The starting design is a nanobody against a DUF1413 domain-containing protein from Pseudomonas, with its three CDR loops resting on target helices and an adjoining loop.

Target: MTQVIIDIPEELFSTISNRAQHSGHKFEEVALALLSLGATSLSADAEDAAMGDALLAAIVERAKKKPVNVEFTTRDLAEPAEWLRVTPATRKSVGRSFSKNVREGFVGTVVHTKRKTPQNKNIYVRRQD

Starting design: QVQLQESGGGLVQPGGSLRLSCAASGSLAGIIAEGWYRQTPGNQRELVATIKGNGKTNYADSLKGRFTISRENAENTVYLQMNSLKPEDTAIYYCKYLRPRITGSHPSYWGQGTQVTVSS

Computed backbone of the complex, before any changes:
């Protein structure tokens, strides 16, 4: 058991105190419940980001192995399970990062075609080495 | 889990040549760049050369023309050819590679280093 001392803003203190009074729980019980919920939420965000990095790495590797002159989108390169494991916000971050890495020459000989699908997704292609 | 193993270091006379190798194994998906760095006692690691996924290279200005970085994709190996070696090239040489990240800078992974000693 580790103890720490923190300063609680007046408004947060009042909120916790009011919850404790109305629920019949002690202040510390309400505070610990809220901290536990927050820690769980932060852990889920970290996991989502880690899954996003893994998805990006997989897409980069698969793009580098595409047959030359075969067009693709980042979505084409994602396995359904990989895609569904990350949040929509993280899927957007993957797309932006992949596009940036292609522009900067980091994804083998993959380039932007400068064309988009009807759904407004960038189309890429791997060129001859 | 990525493992990098440098080899090819050793003792060489001034004017001589060495070829360093860095073999990568383990979870290699998505490598976007490789490079070589070197370090002398009491100093920070300094850039020697990098190579991007598209084959574009970059060199420290002072080493341009003497050192050449290259990559063999079939063997997951990056090389540093070092010619016209001078005593000031004496250092521990480290290979490095980068993987992509959705936000922020690309994380770096380092080998354990190989000693190059140019006797004078």
């Amino acid at each position: 058991m580790t103890q720490v001392i923190i300063d609680i803003p007046e408004e947060l203190f009042s909120t916790i105190s009011n919850r404790a009074q109305h629920s019949g729980h002690k202040f510390e019980e309400v505070a610990l419940a809220l901290l536990s919920l927050g820690a769980t939420s932060l852990s889920a965000d970290a996991e989502d980001a880690a899954m996003g990095d893994a998805l990006l790495a997989a897409i980069v590797e698969r793009a580098k192995k595409k047959p030359v002159n075969v067009e693709f989108t980042t979505r084409d390169l994602a396995e359904p399970a990989e895609w569904l494991r990350v949040t929509p916000a993280t899927r957007k971050s993957v797309g932006r990062s992949f596009s940036k890495n292609v522009r900067e020459g980091f994804v083998g000989t993959v380039v932007h075609t400068k064309r988009k699908t009807p759904q407004n997704k960038n189309i890429y292609v791997r060129r001859q080495d | 889990q990525v493992q990098l193993q440098e080899s090819g270091g050793g003792l060489v006379q001034p004017g001589g040549s060495l070829r360093l190798s860095c073999a990568a194994s383990g979870s290699l998906a998505g490598i976007i760049a490789e490079g070589w760095y070197r370090q002398t006692p009491g100093n920070q690691r300094e850039l020697v050369a990098t190579i991007k996924g598209n084959g574009k290279t970059n060199y420290a200005d002072s080493l341009k023309g003497r050192f050449t970085i290259s990559r063999e994709n079939a063997e997951n190996t990056v090389y540093l050819q070092m010619n016209s070696l001078k005593p000031e090239d004496t250092a521990i040489y480290y290979c490095k590679y980068l993987r992509p990240r959705i936000t922020g800078s690309h994380p770096s992974y380092w080998g354990q280093g190989t000693q190059v000693t140019v006797s004078s």

All structures and outcomes here are computed, and none is measured. Numbering is sequential along each chain, following no antibody scheme.

In CDR1, the backbones of G30 and I31 hydrogen-bond to target E61 and K64, while I32 and A33 lie against target F106. In CDR2, K52 and N54 bond to the target backbone at E104 and G105. In CDR3, P100, R101 and I102 settle on the helices around target D53, and H106 reaches target N101 and F106. Each variant is made from the incumbent, the best design so far, and compared with it.

## Variant 1

Problem: After A29S and P100N, is the binder predicted to attach better?

Solution: No, far less well. Binder A29 rests on target E61 and P100 on target L56 and A57, but the variant has no reliable placement. Trading a rigid, nonpolar proline for asparagine may loosen CDR3, though A29S could also contribute.

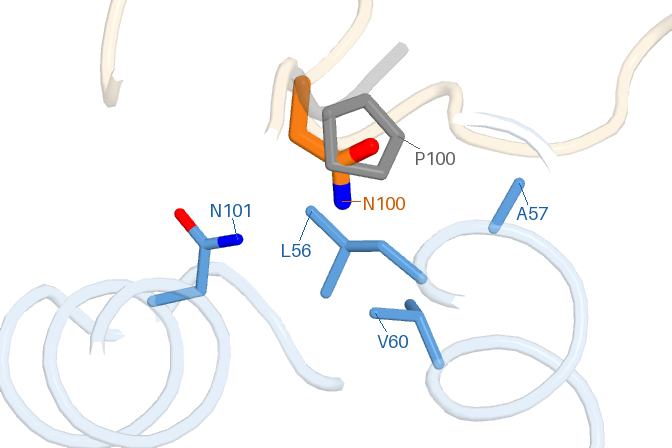
P100N beside target L56, A57 and V60, with the old side chain gray, the new one orange and target residues blue. Throughout, dashed lines are the polar contacts of just the one model drawn; the text follows the consensus of the predictions, so the two can differ.

## Variant 2

Problem: Is the variant with G53T and R99P predicted to be the better binder?

Solution: No, it is predicted far worse, without a settled pose. Binder G53 only grazes the target loop around F106, and R99 grazes target A57, so lost contacts explain little. Both mutations restrict the backbone and may distort their loops.

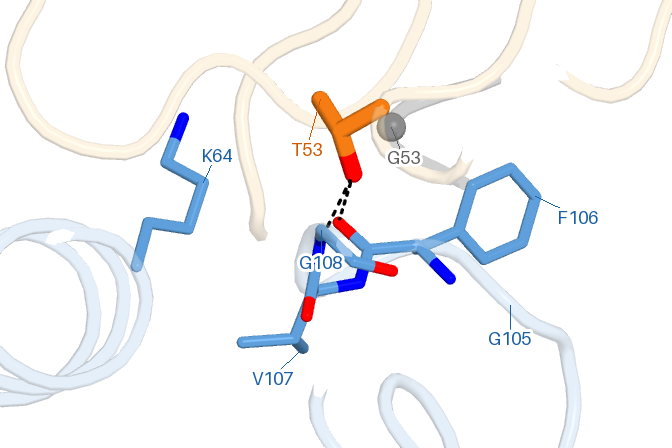
G53T near target K64, G105, F106 and G108.

## Variant 3

Problem: Could R101P and I102T boost affinity?

Solution: No, predicted binding falls sharply. In the incumbent, I102 nestles among target G52, D53, L56, S93 and V94, and the R101 backbone bonds to target S97. The variant finds no convincing fit, perhaps because threonine is too polar there or proline reshapes the loop.

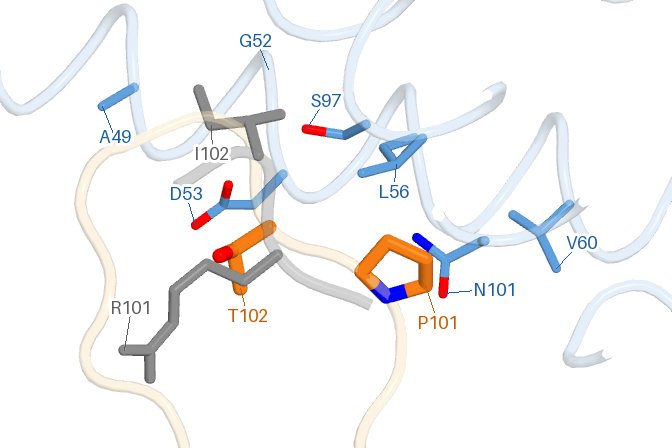
I102T and R101P near target G52, D53, L56 and S97.

## Variant 4

Problem: Which tag fits L28F with I31A and A33S: better, worse or tie?

Solution: A predicted tie, so the incumbent stays. Binder A31 keeps the backbone bond to target K64, but S33 leaves target F106, and binder N54 releases target G105. A new bond from the binder's G104 backbone to target K100 may compensate.

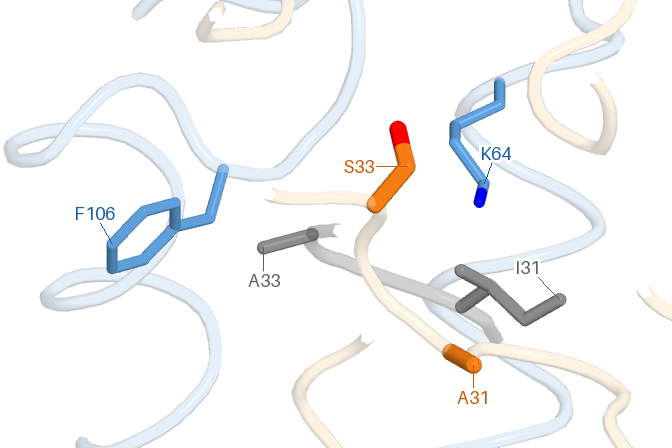
I31A and A33S near target K64 and F106.

## Variant 5

Problem: Do I32M and H106W affect binding?

Solution: They seem to: predicted binding weakens. Binder M32 adds target V60 and N101 to its contact with F106. Binder W106 stays on target F106 but lacks histidine's hydrogen bond to N101, a loss that may outweigh the added packing.

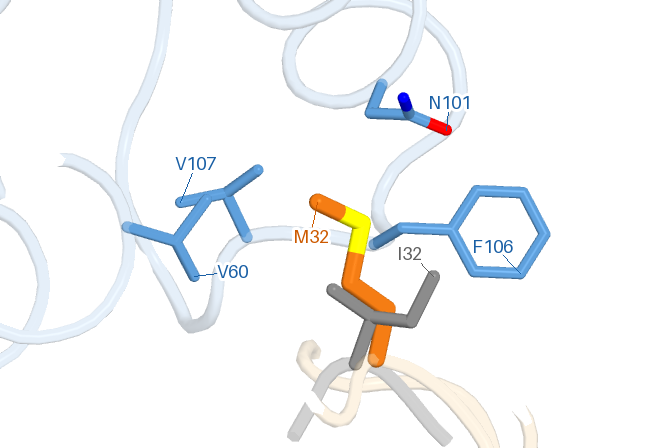
I32M near target V60, N101 and F106.

## Variant 6

Problem: After I32V and L98A, does the modelled binder attach better?

Solution: Yes, it is predicted to, and it becomes the incumbent. Binder V32 still meets target F106, while binder position 98 has no lasting contact before or after. The contacts do not explain the gain; smaller side chains may help the loops settle.

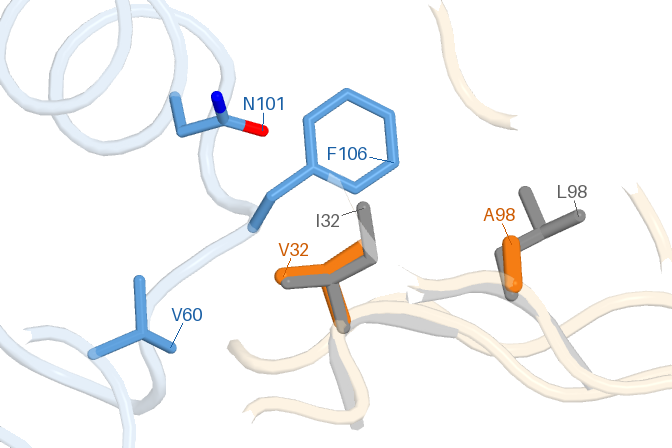
I32V and L98A with target V60, N101 and F106.

## Variant 7

Problem: Is the R99T variant predicted to be the better binder?

Solution: Yes, predicted better, and the mutation is kept. Neither residue holds the target, but binder R101 gains a salt bridge to target D53. The benefit therefore looks indirect, possibly through the shape of CDR3.

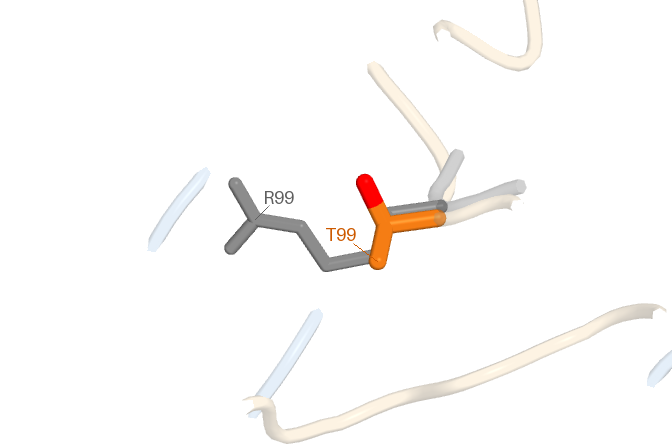
R99T, with no target residue near enough to show.

## Variant 8

Problem: Could L28I, E34Q and P107L strengthen binding?

Solution: Yes, computed binding improves, and all three carry forward. Binder I28 now brushes target E61, while Q34 and L107, like their predecessors, make no stable contact. The binder's G104 backbone gains a bond to target K100 as the R101 salt bridge disappears. The loops may have adjusted, but no single mutation can take the credit.

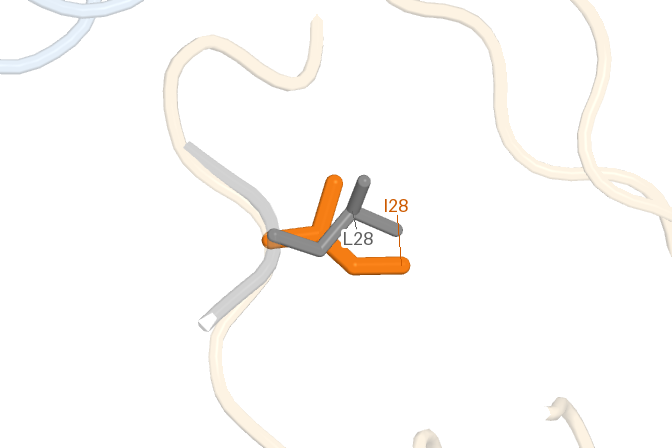
L28I, with no target residue in drawing range.

## Variant 9

Problem: Is the variant with A29F and I102F better, worse or a tie?

Solution: Far worse in prediction, with no dependable pose. The incumbent's A29 lies against target A57, and its I102 sits between helices, by target L56 and V94. An aromatic ring could crowd either site.

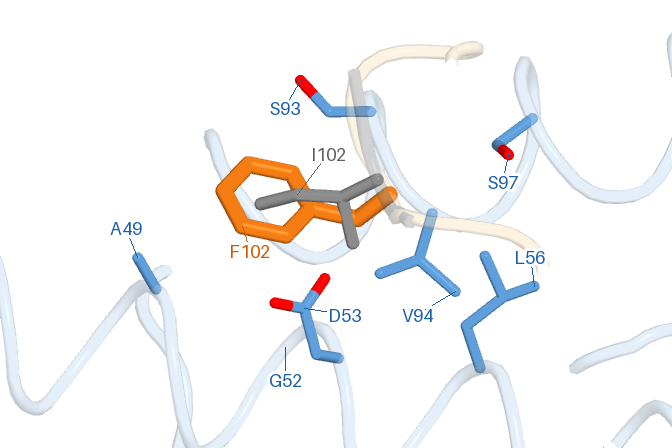
I102F among target A49, G52, L56 and V94.

## Variant 10

Problem: Do I31L, G53S and G104D change binding?

Solution: Apparently so: predicted binding weakens greatly, and placement becomes uncertain. The incumbent's I31 and G104 bond through their backbones to target K64 and K100, while its G53 skims the target loop. Aspartate might seem suited to K100, but the contacts cannot show which mutation hurts.

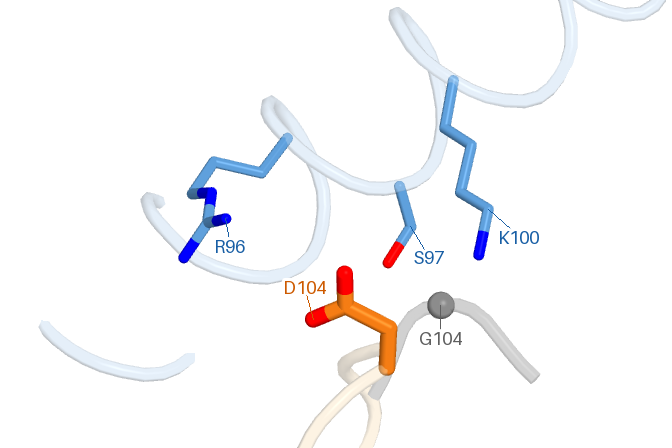
G104D near target R96, S97 and K100.

## Variant 11

Problem: After G53E, is the binder expected to attach better?

Solution: No, it is predicted to attach about as before, and the incumbent stays. Where glycine skims the target loop, binder E53 packs against target K64 and forms a salt bridge. The cost of taking water from both charges may cancel their attraction.

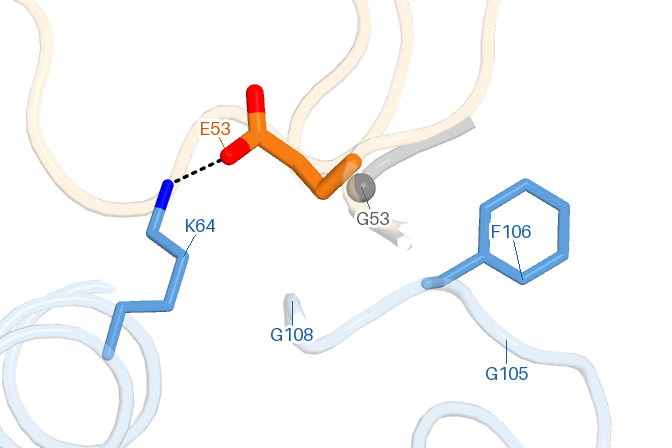
G53E near target K64, G105, F106 and G108.

## Variant 12

Problem: Is the variant with V32Y and K52H predicted to bind better?

Solution: No, it is predicted far worse and has no clear docking position. Binder V32 and K52 both touch target F106, and K52 bonds to the target's E104 backbone. Tyrosine may be too bulky, or histidine too short to make that bond.

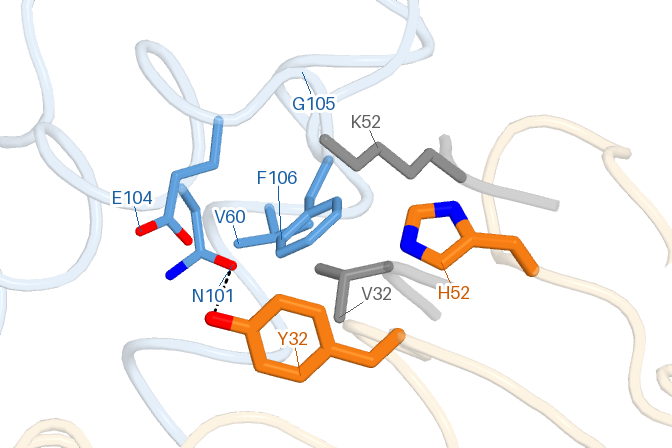
V32Y and K52H near target V60, E104 and F106.

## Variant 13

Problem: Could I28Y, G53N and I102Y raise affinity?

Solution: No, predicted binding drops. Binder N53 adds a bond to the target's G108 backbone, but binder Y102 trades target L56 for T90, and Y28 loses its light touch on target E61. Binder E75 also nears E61, so charge repulsion and poorer nonpolar packing may both count.

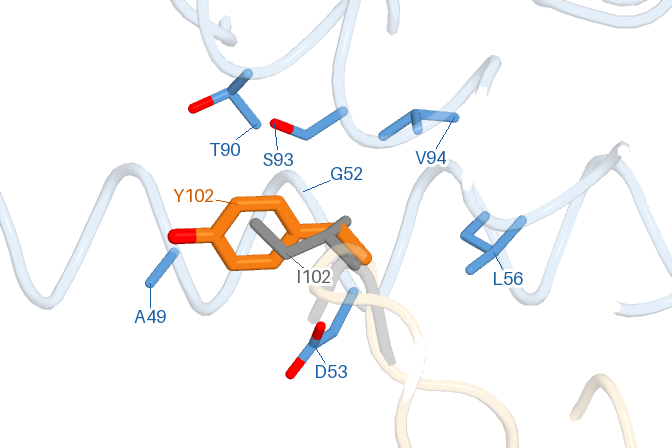
I102Y among target G52, L56, T90 and V94.

## Variant 14

Problem: Does G30F rate as better, worse or a tie?

Solution: Worse, by a large predicted margin. Binder F30 lies on target L56, A57, V60 and N101, but glycine's backbone bond to target E61 is gone. The pose shifts, and despite new CDR2 bonds to target E104, binder I31 and A33 lose target K64 and F106. The ring seems to make room by displacing the binder.

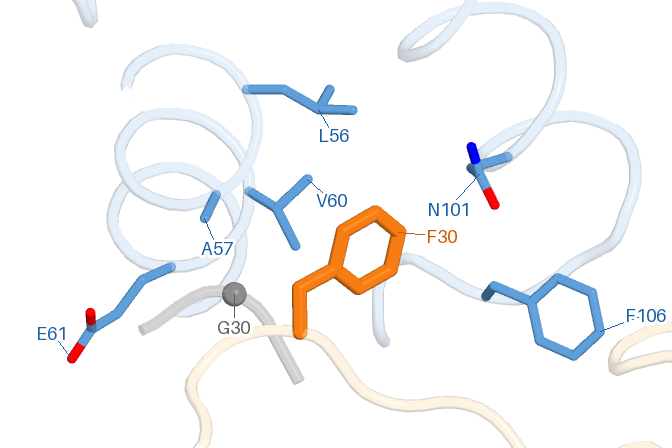
G30F near target L56, A57, V60, E61 and N101.

## Variant 15

Problem: Do I102T and G104A affect binding?

Solution: They appear to: modelled binding is much weaker, with no trustworthy pose. The incumbent's I102 packs between the helices, and its G104 bonds to target K100. Variant 3 shares I102T and fares similarly, which points to lost nonpolar packing without isolating it.

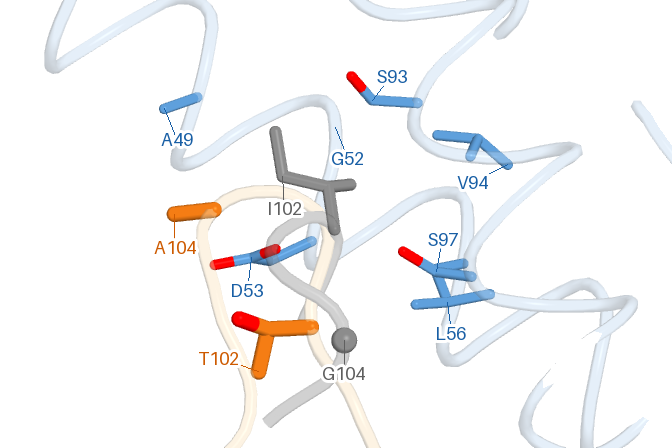
I102T and G104A with target D53, L56, V94 and S97.

## Variant 16

Problem: After I31M, R101T and G104Y, is the binder predicted to attach better?

Solution: No, less well. Binder M31 and T101 keep their backbone bonds to target K64 and S97. Binder Y104 lies along target R96, S97 and K100 but loses glycine's backbone bond to K100, which the added packing may not repay.

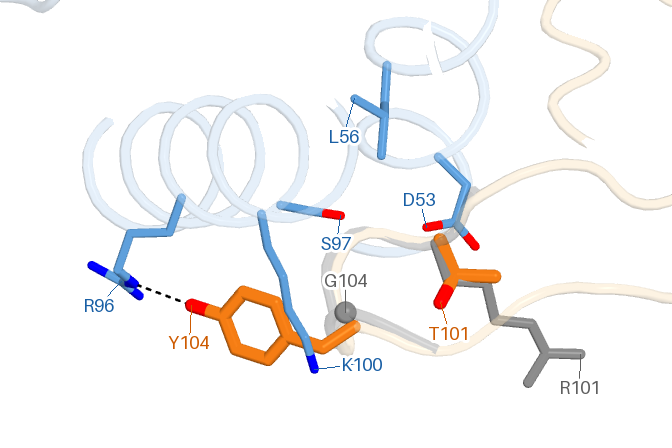
R101T and G104Y near target D53, R96, S97 and K100.

## The resulting design

The best design is variant 8, predicted to bind far better than the start. It carries L28I, I32V, E34Q, L98A, R99T and P107L.

Final design: QVQLQESGGGLVQPGGSLRLSCAASGSIAGIVAQGWYRQTPGNQRELVATIKGNGKTNYADSLKGRFTISRENAENTVYLQMNSLKPEDTAIYYCKYATPRITGSHLSYWGQGTQVTVSS

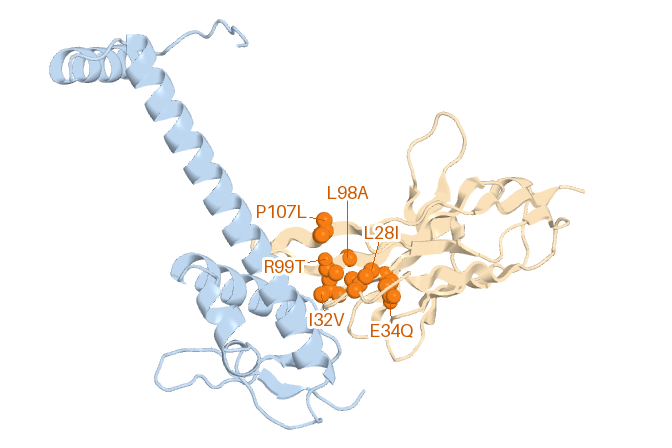
The final complex, with the target pale blue, the binder pale orange and side chains that differ from the start as orange spheres.

## What this target wants

The predictions favor a branched, nonpolar isoleucine at binder position 102, between the helices bearing target L56 and V94. Around target F106, they favor the binder's compact V32 and A33, with K52 and H106 supplying hydrogen bonds. Binder positions 30, 31, 54, 101, 102 and 104 bond through their backbones; 31 keeps its bond with several side chains, while glycine looks safest at 30 and 104.

The predicted gains come mostly with mutations beside the interface, in variants that preserve these anchors. The predictions argue against bulk at 30 and, less certainly because other mutations came along, against aromatic rings at 32 or 102 and threonine at 102. An added contact, even a salt bridge, does not by itself improve predicted binding.